Designing a minibinder against a Corynebacterium DUF1540 domain-containing protein

The binder covers a surface made of loops on a DUF1540 domain-containing protein from Corynebacterium. Exposed backbone and small polar side chains lie there between aromatic and aliphatic patches, along with a few charged residues. The binder is a helical protein of 65 residues. All structures and effects described here come from computed models and their scoring, and none has been confirmed by experiment.

Target sequence, possibly one domain of the protein: MKFATAPPKVSACAVSDCAYNINGCRAFAVSVNTAAECSTYIPRDEKVSSPKVNAQVGACQRATCVHNMDLECTAKNVSFDRSDGKAECLSFSQR

Starting binder sequence: NKKEEILKKLSKKQRFMLMDYGFNFVFHFEPGLIGEILIEILEENYGISKKQVKEYFEELKKELQ

Modelled complex:
Amino acid sequence: MKFATAPPKVSACAVSDCAYNINGCRAFAVSVNTAAECSTYIPRDEKVSSPKVNAQVGACQRATCVHNMDLECTAKNVSFDRSDGKAECLSFSQR
Amino acid sequence: NKKEEILKKLSKKQRFMLMDYGFNFVFHFEPGLIGEILIEILEENYGISKKQVKEYFEELKKELQ
């Protein structure tokens, strides 16, 4: 029947030192690396000047996540928090 | 088109990263330091040459603006 749903929105990001974080993630596309960490994270005090957009998850390299289908995320929403100096995806669930 | 020619030469992993970073580059309107950081990350972490990255970003910018 129908396969695709809308890309996941980033519902929350607690990584406040990210250049894209202005009361939430303002990146257009968020990518997740093989360690289930945000690879869009830029740890700088200086913030991007951007239109207000709701960030969506683009590519996810964590292929063992139950939500990963062919390097795309099928979750409804995704959130991030700081862990060990990185931005950890809180929606990751190993299959 | 030129974007697709660039993408065809890349692995699926590389294509997805280039596309995501390209959208961020175009939509933030800040090509300076942040833009250079995106280009460096794509080359150093994903093996996409700076030439290919810059060509893709410029073609995407023309298409969306």

The starting binder meets the target with helix 2, helix 3 and the loop between them. Each trial mutates the best design so far, called the parent sequence, and is compared with it. Residues belong to the binder unless marked as the target's.

Trial 1. Isoleucine in place of His28, serine in place of Ile34, lysine in place of Ile37 and serine in place of Leu38 greatly reduce predicted binding. In the parent sequence, His28 in the loop rests on target Tyr20 and Val48, while the two helix 3 isoleucines cover target Val48, Ile42 and Arg44, with Leu38 at the margin. The variant has no reliable docked position. Making the nonpolar face of helix 3 polar is a plausible cause, though the loop mutation may also contribute.

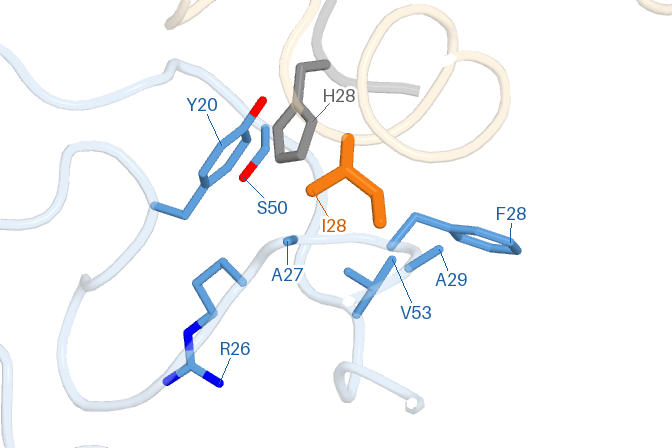
Isoleucine in place of His28, overlaid on the parent's pose, with the old side chain gray, the new one orange and target residues including Tyr20 and Phe28 blue. The close-ups each come from a single predicted structure, whose polar contacts are dashed; a bond that most other predictions lack is treated as absent in the text.

Trial 2. With threonine in place of Tyr21, glutamate in place of Phe27 and phenylalanine in place of Leu38, the design is far inferior by the score. On helix 2 of the parent sequence, Tyr21 hydrogen-bonds to the backbone of target Ser39 and Phe27 lies against target Phe28. Threonine may fall short of the target, and a carboxylate is a poor partner for a phenyl ring, but the model is too uncertain to show the new contacts.

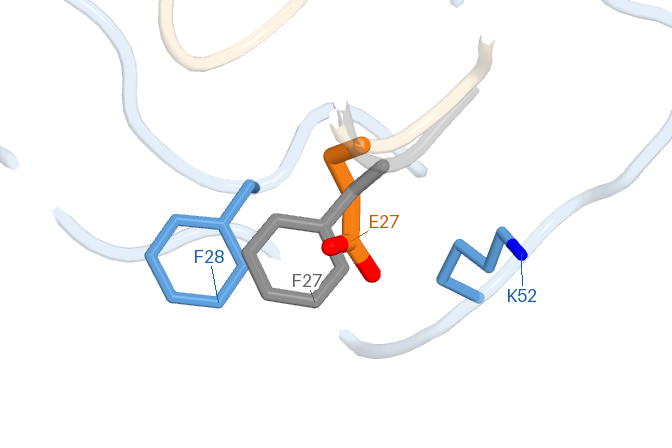
Glutamate in place of Phe27, with target Phe28 and Lys52.

Trial 3. Phenylalanine in place of Asp20 lowers predicted affinity. This helix 2 aspartate fits against target Ala29 and Gly58 and hydrogen-bonds to target Ser31 and the backbone of target Ala59. The variant cannot be placed with confidence. A phenyl ring can make neither hydrogen bond and is probably too bulky for the site.

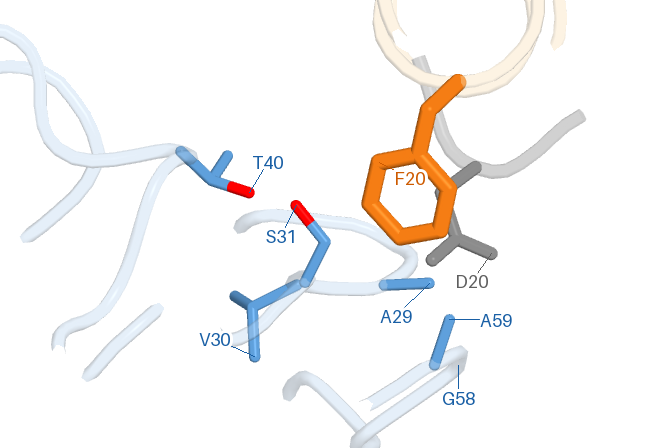
Phenylalanine in place of Asp20, with target Ala29, Ser31, Gly58 and Ala59.

Trial 4. Arginine in place of Lys12 is disfavored by the calculation. The lysine, on helix 2, forms a salt bridge with target Asp70 and leans on target Leu71. Arginine keeps the positive charge, which suggests that the shape of the side chain also matters, but there is no dependable model of its contacts to explain the result.

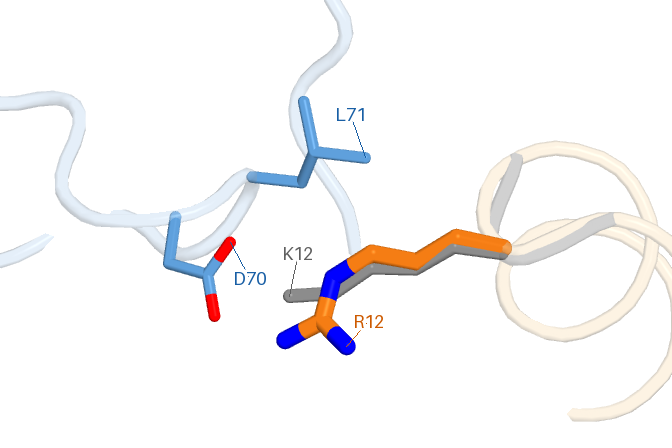
Arginine in place of Lys12, overlaid on the parent's pose, with target Asp70 and Leu71.

Trial 5. With aspartate in place of Phe29, predicted affinity is much lower. This loop residue has no consistent contact with the target in the parent sequence, and the variant's docking is uncertain, so contacts do not explain the loss. The ring may help to shape the binder's own loop.

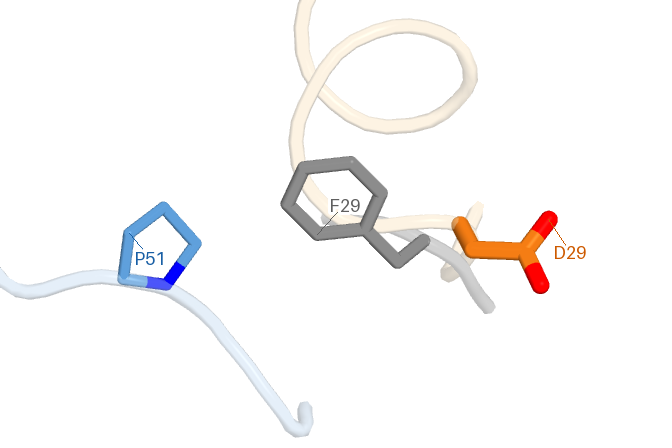
Aspartate in place of Phe29, overlaid on the parent's pose, with target Pro51.

Trial 6. Isoleucine in place of Asp20, valine in place of Leu33, phenylalanine in place of Leu38 and phenylalanine in place of Tyr46 reduce predicted binding. On helix 3 of the parent sequence, Leu33 touches target Arg44, while Leu38 and Tyr46 only graze the target. No trustworthy complex emerges. As in trial 3, a nonpolar residue cannot supply the hydrogen bonds of Asp20, although that effect is not separated from the others here.

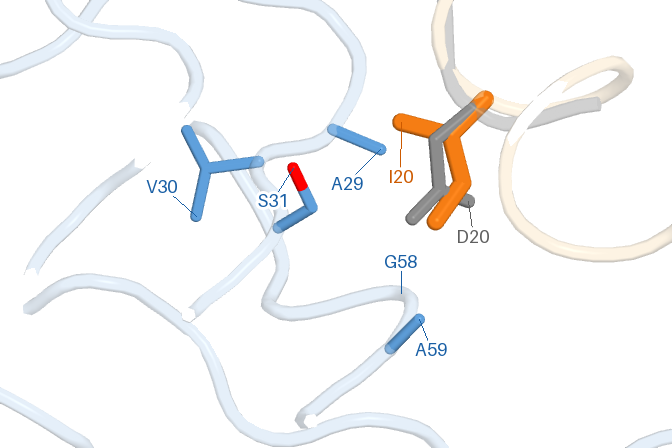
Isoleucine in place of Asp20, with target Ala29, Ser31 and Ala59.

Trial 7. A variant with isoleucine in place of Phe16, arginine in place of Phe27 and asparagine in place of His28 is strongly disfavored by the calculation. Three rings leave the interface together: Phe16 from target Ala59 and Leu71, Phe27 from target Phe28, and His28 from target Tyr20 and Val48. Their replacements cannot be located reliably on the target, and the loss cannot be assigned to any one mutation.

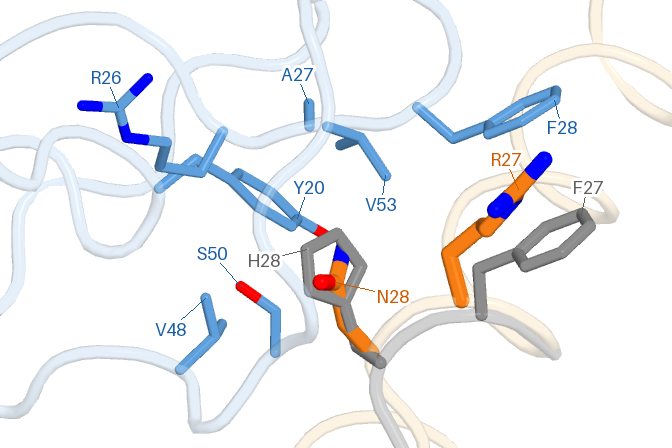
Asparagine in place of His28 and arginine in place of Phe27, overlaid on the parent's pose, with target Tyr20, Phe28 and Val48.

Trial 8. With leucine in place of Phe16, asparagine in place of His28 and aspartate in place of Glu30, predicted binding is improved. Leu16 keeps the helix 2 contact with target Ala59 and Leu71. Asn28 still touches target Tyr20 and Val48, reaches target Ala27, and adds hydrogen bonds to target Ser50 and the backbone of target Arg26 and Phe28. Lys12 also gains a hydrogen bond to the backbone of target Asp70. These bonds may outweigh the placing of Asp30, in the loop, near the like charge of target Glu46. Asn28 also appears in trial 7, so it does not ensure a gain. All three mutations enter the parent sequence.

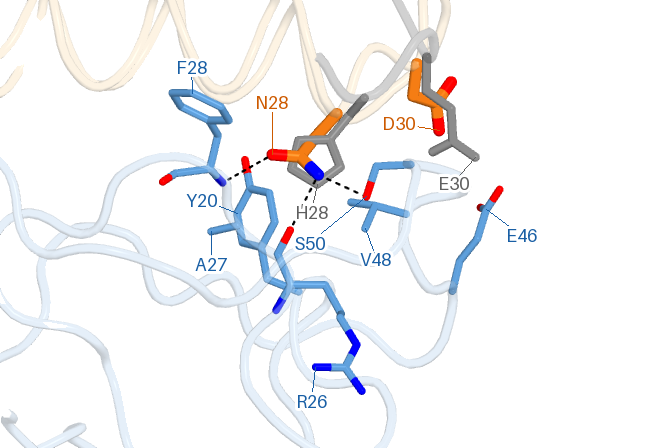
Asparagine in place of His28 and aspartate in place of Glu30, with target Arg26, Phe28, Glu46 and Ser50.

Trial 9. Threonine in place of Asn24, glutamine in place of Phe27 and methionine in place of Leu33 give a design that is far inferior by the score. In the parent sequence, Asn24 on helix 2 hydrogen-bonds to the backbone of target Phe28 and Ala29, while Phe27 and Leu33 meet target Phe28 and Arg44, respectively. The variant finds no clear binding position. One possible reason is that the shorter, branched threonine cannot reproduce the bonds of the asparagine amide.

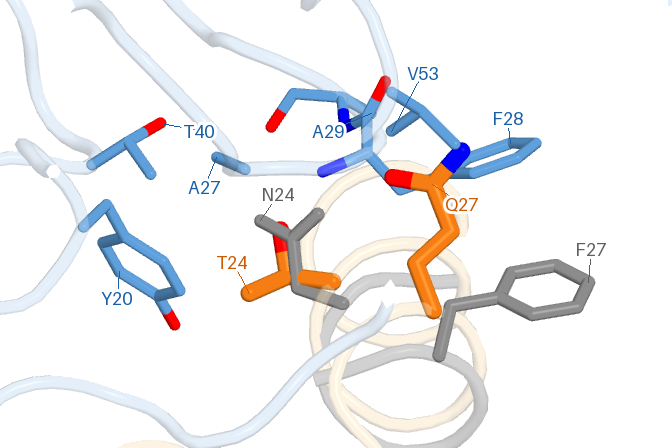
Threonine in place of Asn24 and glutamine in place of Phe27, overlaid on the parent's pose, with target Tyr20, Phe28 and Ala29.

Trial 10. With serine in place of Asp20, tyrosine in place of Phe23, phenylalanine in place of Asn28 and proline in place of Leu38, predicted binding is sharply reduced. The mutations alter two hydrogen-bonding sites, Asp20 and Asn28, as well as the Phe23 ring that meets target Phe28. Proline may also distort helix 3. The modelled complex is unreliable, and any of these changes could contribute.

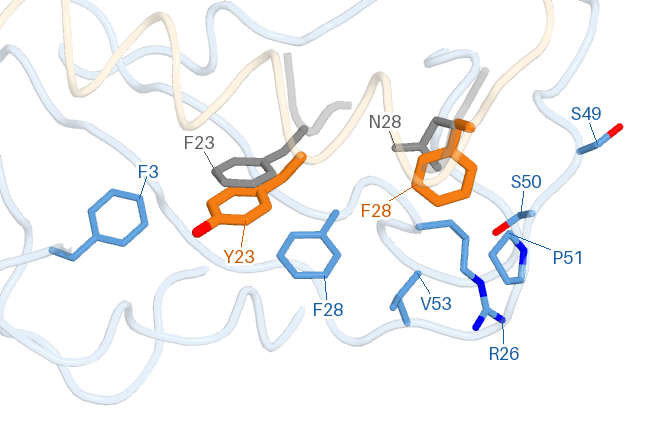
Phenylalanine in place of Asn28 and tyrosine in place of Phe23, with target Phe28, Ser49 and Ser50.

Trial 11. Phenylalanine in place of Tyr21, arginine in place of Phe27, aspartate in place of Asn28 and lysine in place of Leu33 give higher predicted affinity. Phe21 touches target Ser39 without the former hydrogen bond, Arg27 keeps the contact with target Phe28, and position 33 moves from target Arg44 to target Glu46, whose charge complements lysine. Asp28 trades the asparagine's network for a hydrogen bond to the backbone of target Ser49. Phe29 now settles against target Ser49 and Pro51, and Asn24 shifts its packing from target Ala29 to Ala27. The reseated loop may account for the gain, but no mutation is isolated. All four are carried forward.

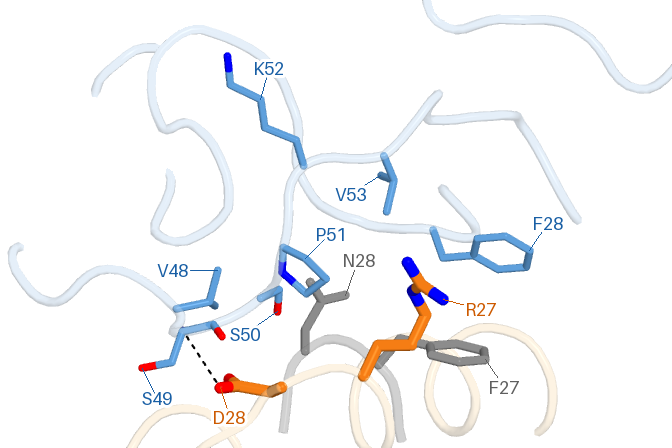
Aspartate in place of Asn28 and arginine in place of Phe27, with target Phe28, Ser49 and Pro51.

Trial 12. Glutamate in place of Asp20 is strongly disfavored by the calculation. The longer side chain still bonds to target Ser31, but leaves target Gly58 and Ala59 for target Val30 and Thr40. Elsewhere, Leu16 loses target Leu71, Leu38 loses target Ile42, and a backbone hydrogen bond between Phe29 and target Ser49 disappears. Since the charge is the same, one extra methylene appears enough to disturb the fit across the interface.

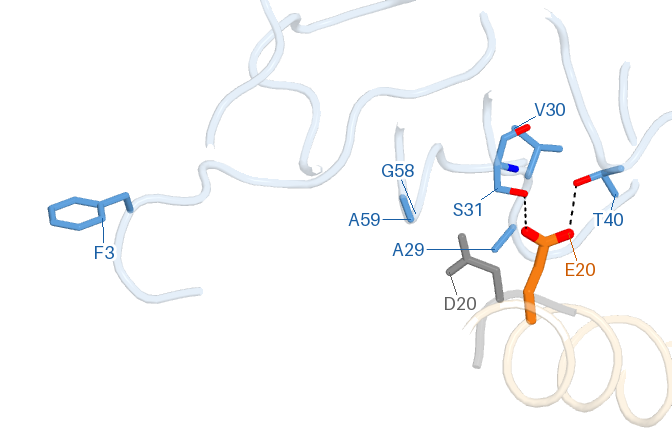
Glutamate in place of Asp20, with target Val30, Ser31, Thr40 and Ala59.

Trial 13. With glutamate in place of Asp28, the design is far inferior by the score. Glu28 hydrogen-bonds to both target Ser49 and Ser50, whereas aspartate bonds only to the first. However, the backbone-to-backbone bond between Phe29 and target Ser49 gives way to one with the serine side chain, and Leu38 loses target Ile42. The added bonds may come at the cost of a well-seated loop.

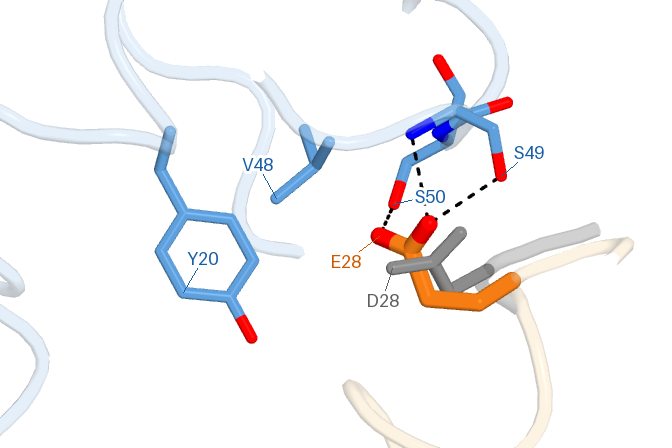
Glutamate in place of Asp28, with target Val48, Ser49 and Ser50.

Trial 14. Valine in place of Lys13, tyrosine in place of Lys33 and valine in place of Ile34 leave predicted binding essentially unchanged. On helix 2, Val13 keeps target Gln61 but not target Leu71, and on helix 3, Tyr46 gains a hydrogen bond to that glutamine. Tyr33 meets target Arg44 instead of Glu46. The smaller Val34 retains target Val48 but loses target Ala19 and Ile42, and the backbone bond between Phe29 and target Ser49 is lost. Gains and losses may cancel, and the parent sequence stands.

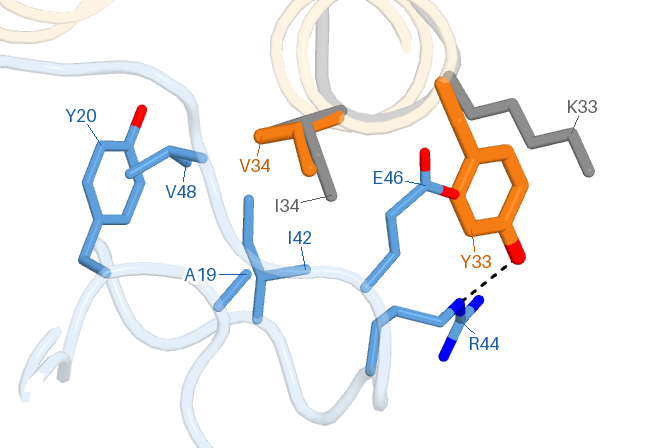
Valine in place of Ile34 and tyrosine in place of Lys33, with target Ile42, Arg44, Glu46 and Val48.

Trial 15. With glutamate in place of Lys13, leucine in place of Asp20, isoleucine in place of Asn24 and lysine in place of Ile37, predicted affinity is much lower. The variant has no dependable pose. Nonpolar side chains at 20 and 24 cannot bond to the target backbone as their predecessors do, which is a likely cost. Lys37 also brings a positive charge to a position that lies against target Ile42 and Arg44 in the parent sequence.

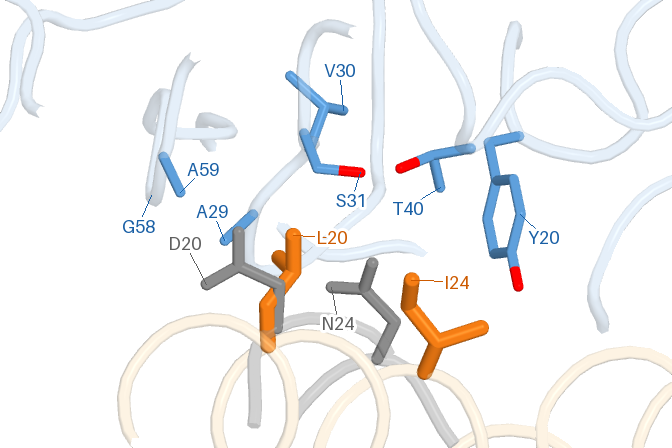
Leucine in place of Asp20 and isoleucine in place of Asn24, with target Tyr20, Ala29, Ser31 and Ala59.

Trial 16. Leucine in place of Met17, isoleucine in place of Asp20, aspartate in place of Lys33 and tryptophan in place of Ile34 greatly reduce predicted binding. In the parent sequence, Met17 on helix 2 lies across target Ser31 and Gln61, and Lys33 sits by target Glu46. The new contacts are uncertain. Beyond the loss of the Asp20 bonds, Asp33 may repel that glutamate, and tryptophan may crowd the patch that Ile34 fills.

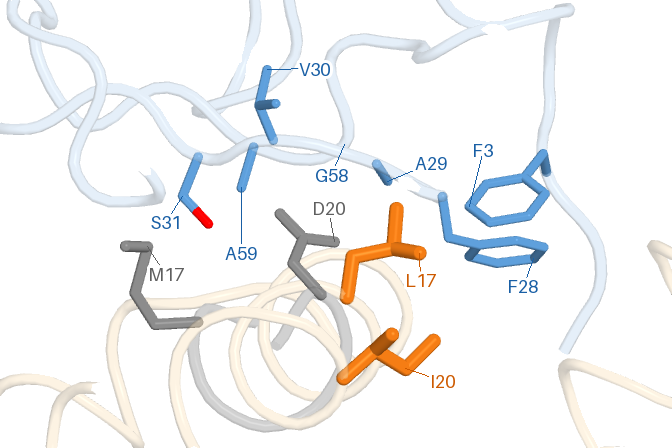
Isoleucine in place of Asp20 and leucine in place of Met17, with target Ala29, Ser31 and Ala59.

Trial 17. A variant with aspartate in place of Phe23, tyrosine in place of Arg27 and serine in place of Asp30 is far inferior by the score. Positions 23 and 27 both still touch target Phe28, and Ser30 makes no lasting contact. Asp28 leaves target Ser49 for target Ala27 and the backbone of target Phe28, while Asn24 shifts its packing back to target Ala29. A carboxylate at 23 against the target's ring and the rearranged loop contacts are both plausible costs.

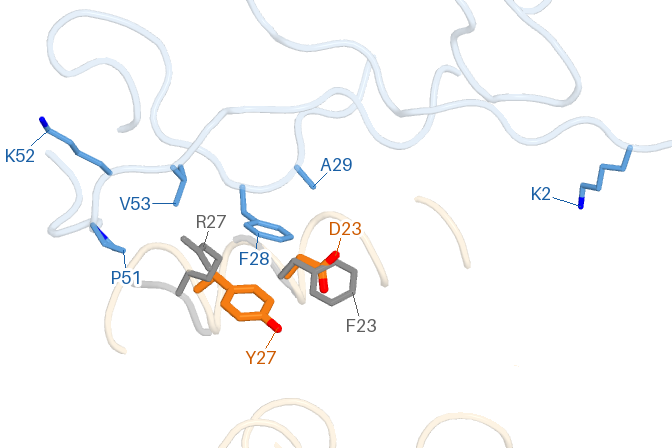
Tyrosine in place of Arg27 and aspartate in place of Phe23, with target Phe28, Ala29 and Pro51.

Trial 18. With tryptophan in place of Arg27, predicted affinity is about the same. The indole keeps target Phe28, extends to target Ser50, Pro51 and Val53, and hydrogen-bonds to the backbone of that proline, while Leu38 loses target Ile42. The wider footprint brings no net computed benefit, and the parent sequence keeps arginine.

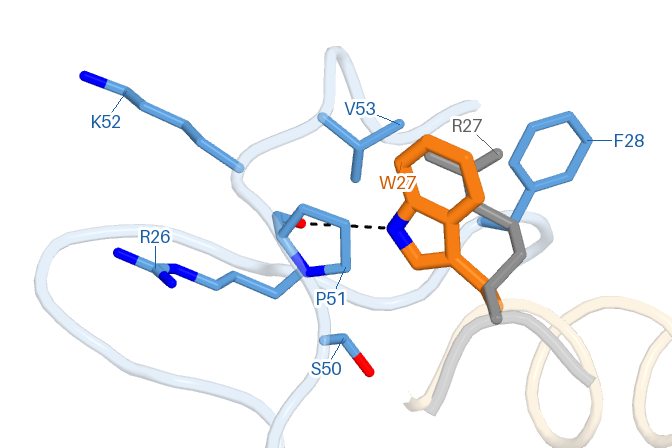
Tryptophan in place of Arg27, with target Phe28, Ser50, Pro51 and Val53.

Trial 19. Valine in place of Lys13 is superior by the score. As in trial 14, valine gives up target Leu71 and stays against target Gln61, which gains a hydrogen bond from Tyr46. The shorter side chain may leave room for that bond. Here Lys33, Ile34 and the Phe29 backbone bond remain, which suggests that the other two mutations of trial 14 together mask the benefit. Val13 is kept.

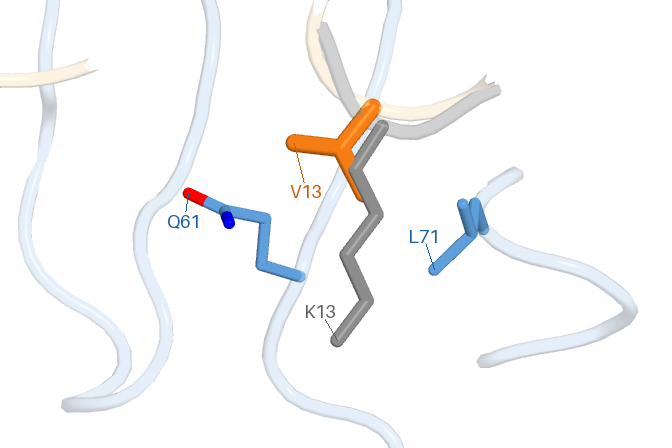
Valine in place of Lys13, with target Gln61 and Leu71.

The best design is that of trial 19: NKKEEILKKLSKVQRLMLMDFGFNFVRDFDPGKIGEILIEILEENYGISKKQVKEYFEELKKELQ

It differs from the start by Val13, Leu16, Phe21, Arg27, Asp28, Asp30 and Lys33. It is far superior to the starting design by the score, and its interface is predicted with confidence.

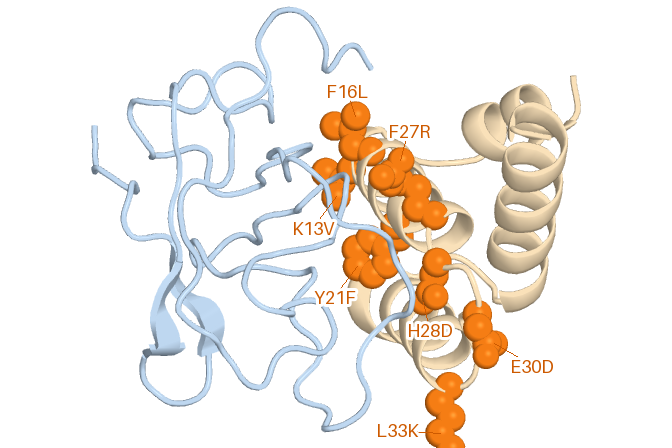
The whole final complex, with the target pale blue, the binder pale orange and the side chains that differ from the start as orange spheres.

Against this target, the predictions favor short polar side chains that bond to exposed loop backbone. Asp20, at target Ser31 and Ala59, is the clearest case: every variant that replaces it fares worse, even with glutamate. Asp28 is likewise preferred to glutamate at target Ser49, beside the backbone bond made by Phe29. Asn24 serves the backbone of target Phe28 and Ala29, though it is changed only alongside other mutations.

Around these bonds, the favored designs keep nonpolar packing: Leu16 on target Ala59 and Leu71, Met17 on target Ser31 and Gln61, Phe23 on target Phe28, and Phe29 on target Pro51. Ile34, Ile37 and Leu38 together cover the patch around target Tyr20, Ile42 and Val48. Lysine is preferred to arginine at position 12 for the salt bridge with target Asp70, and valine to lysine at position 13, where target Gln61 also bonds to Tyr46. Position 27 accepts either arginine or tryptophan against target Phe28. The predictions argue against lengthening Asp20 or Asp28, making position 20 nonpolar or putting aspartate at 29 and, less directly, against polar or charged residues at 23, 34, 37 and 38.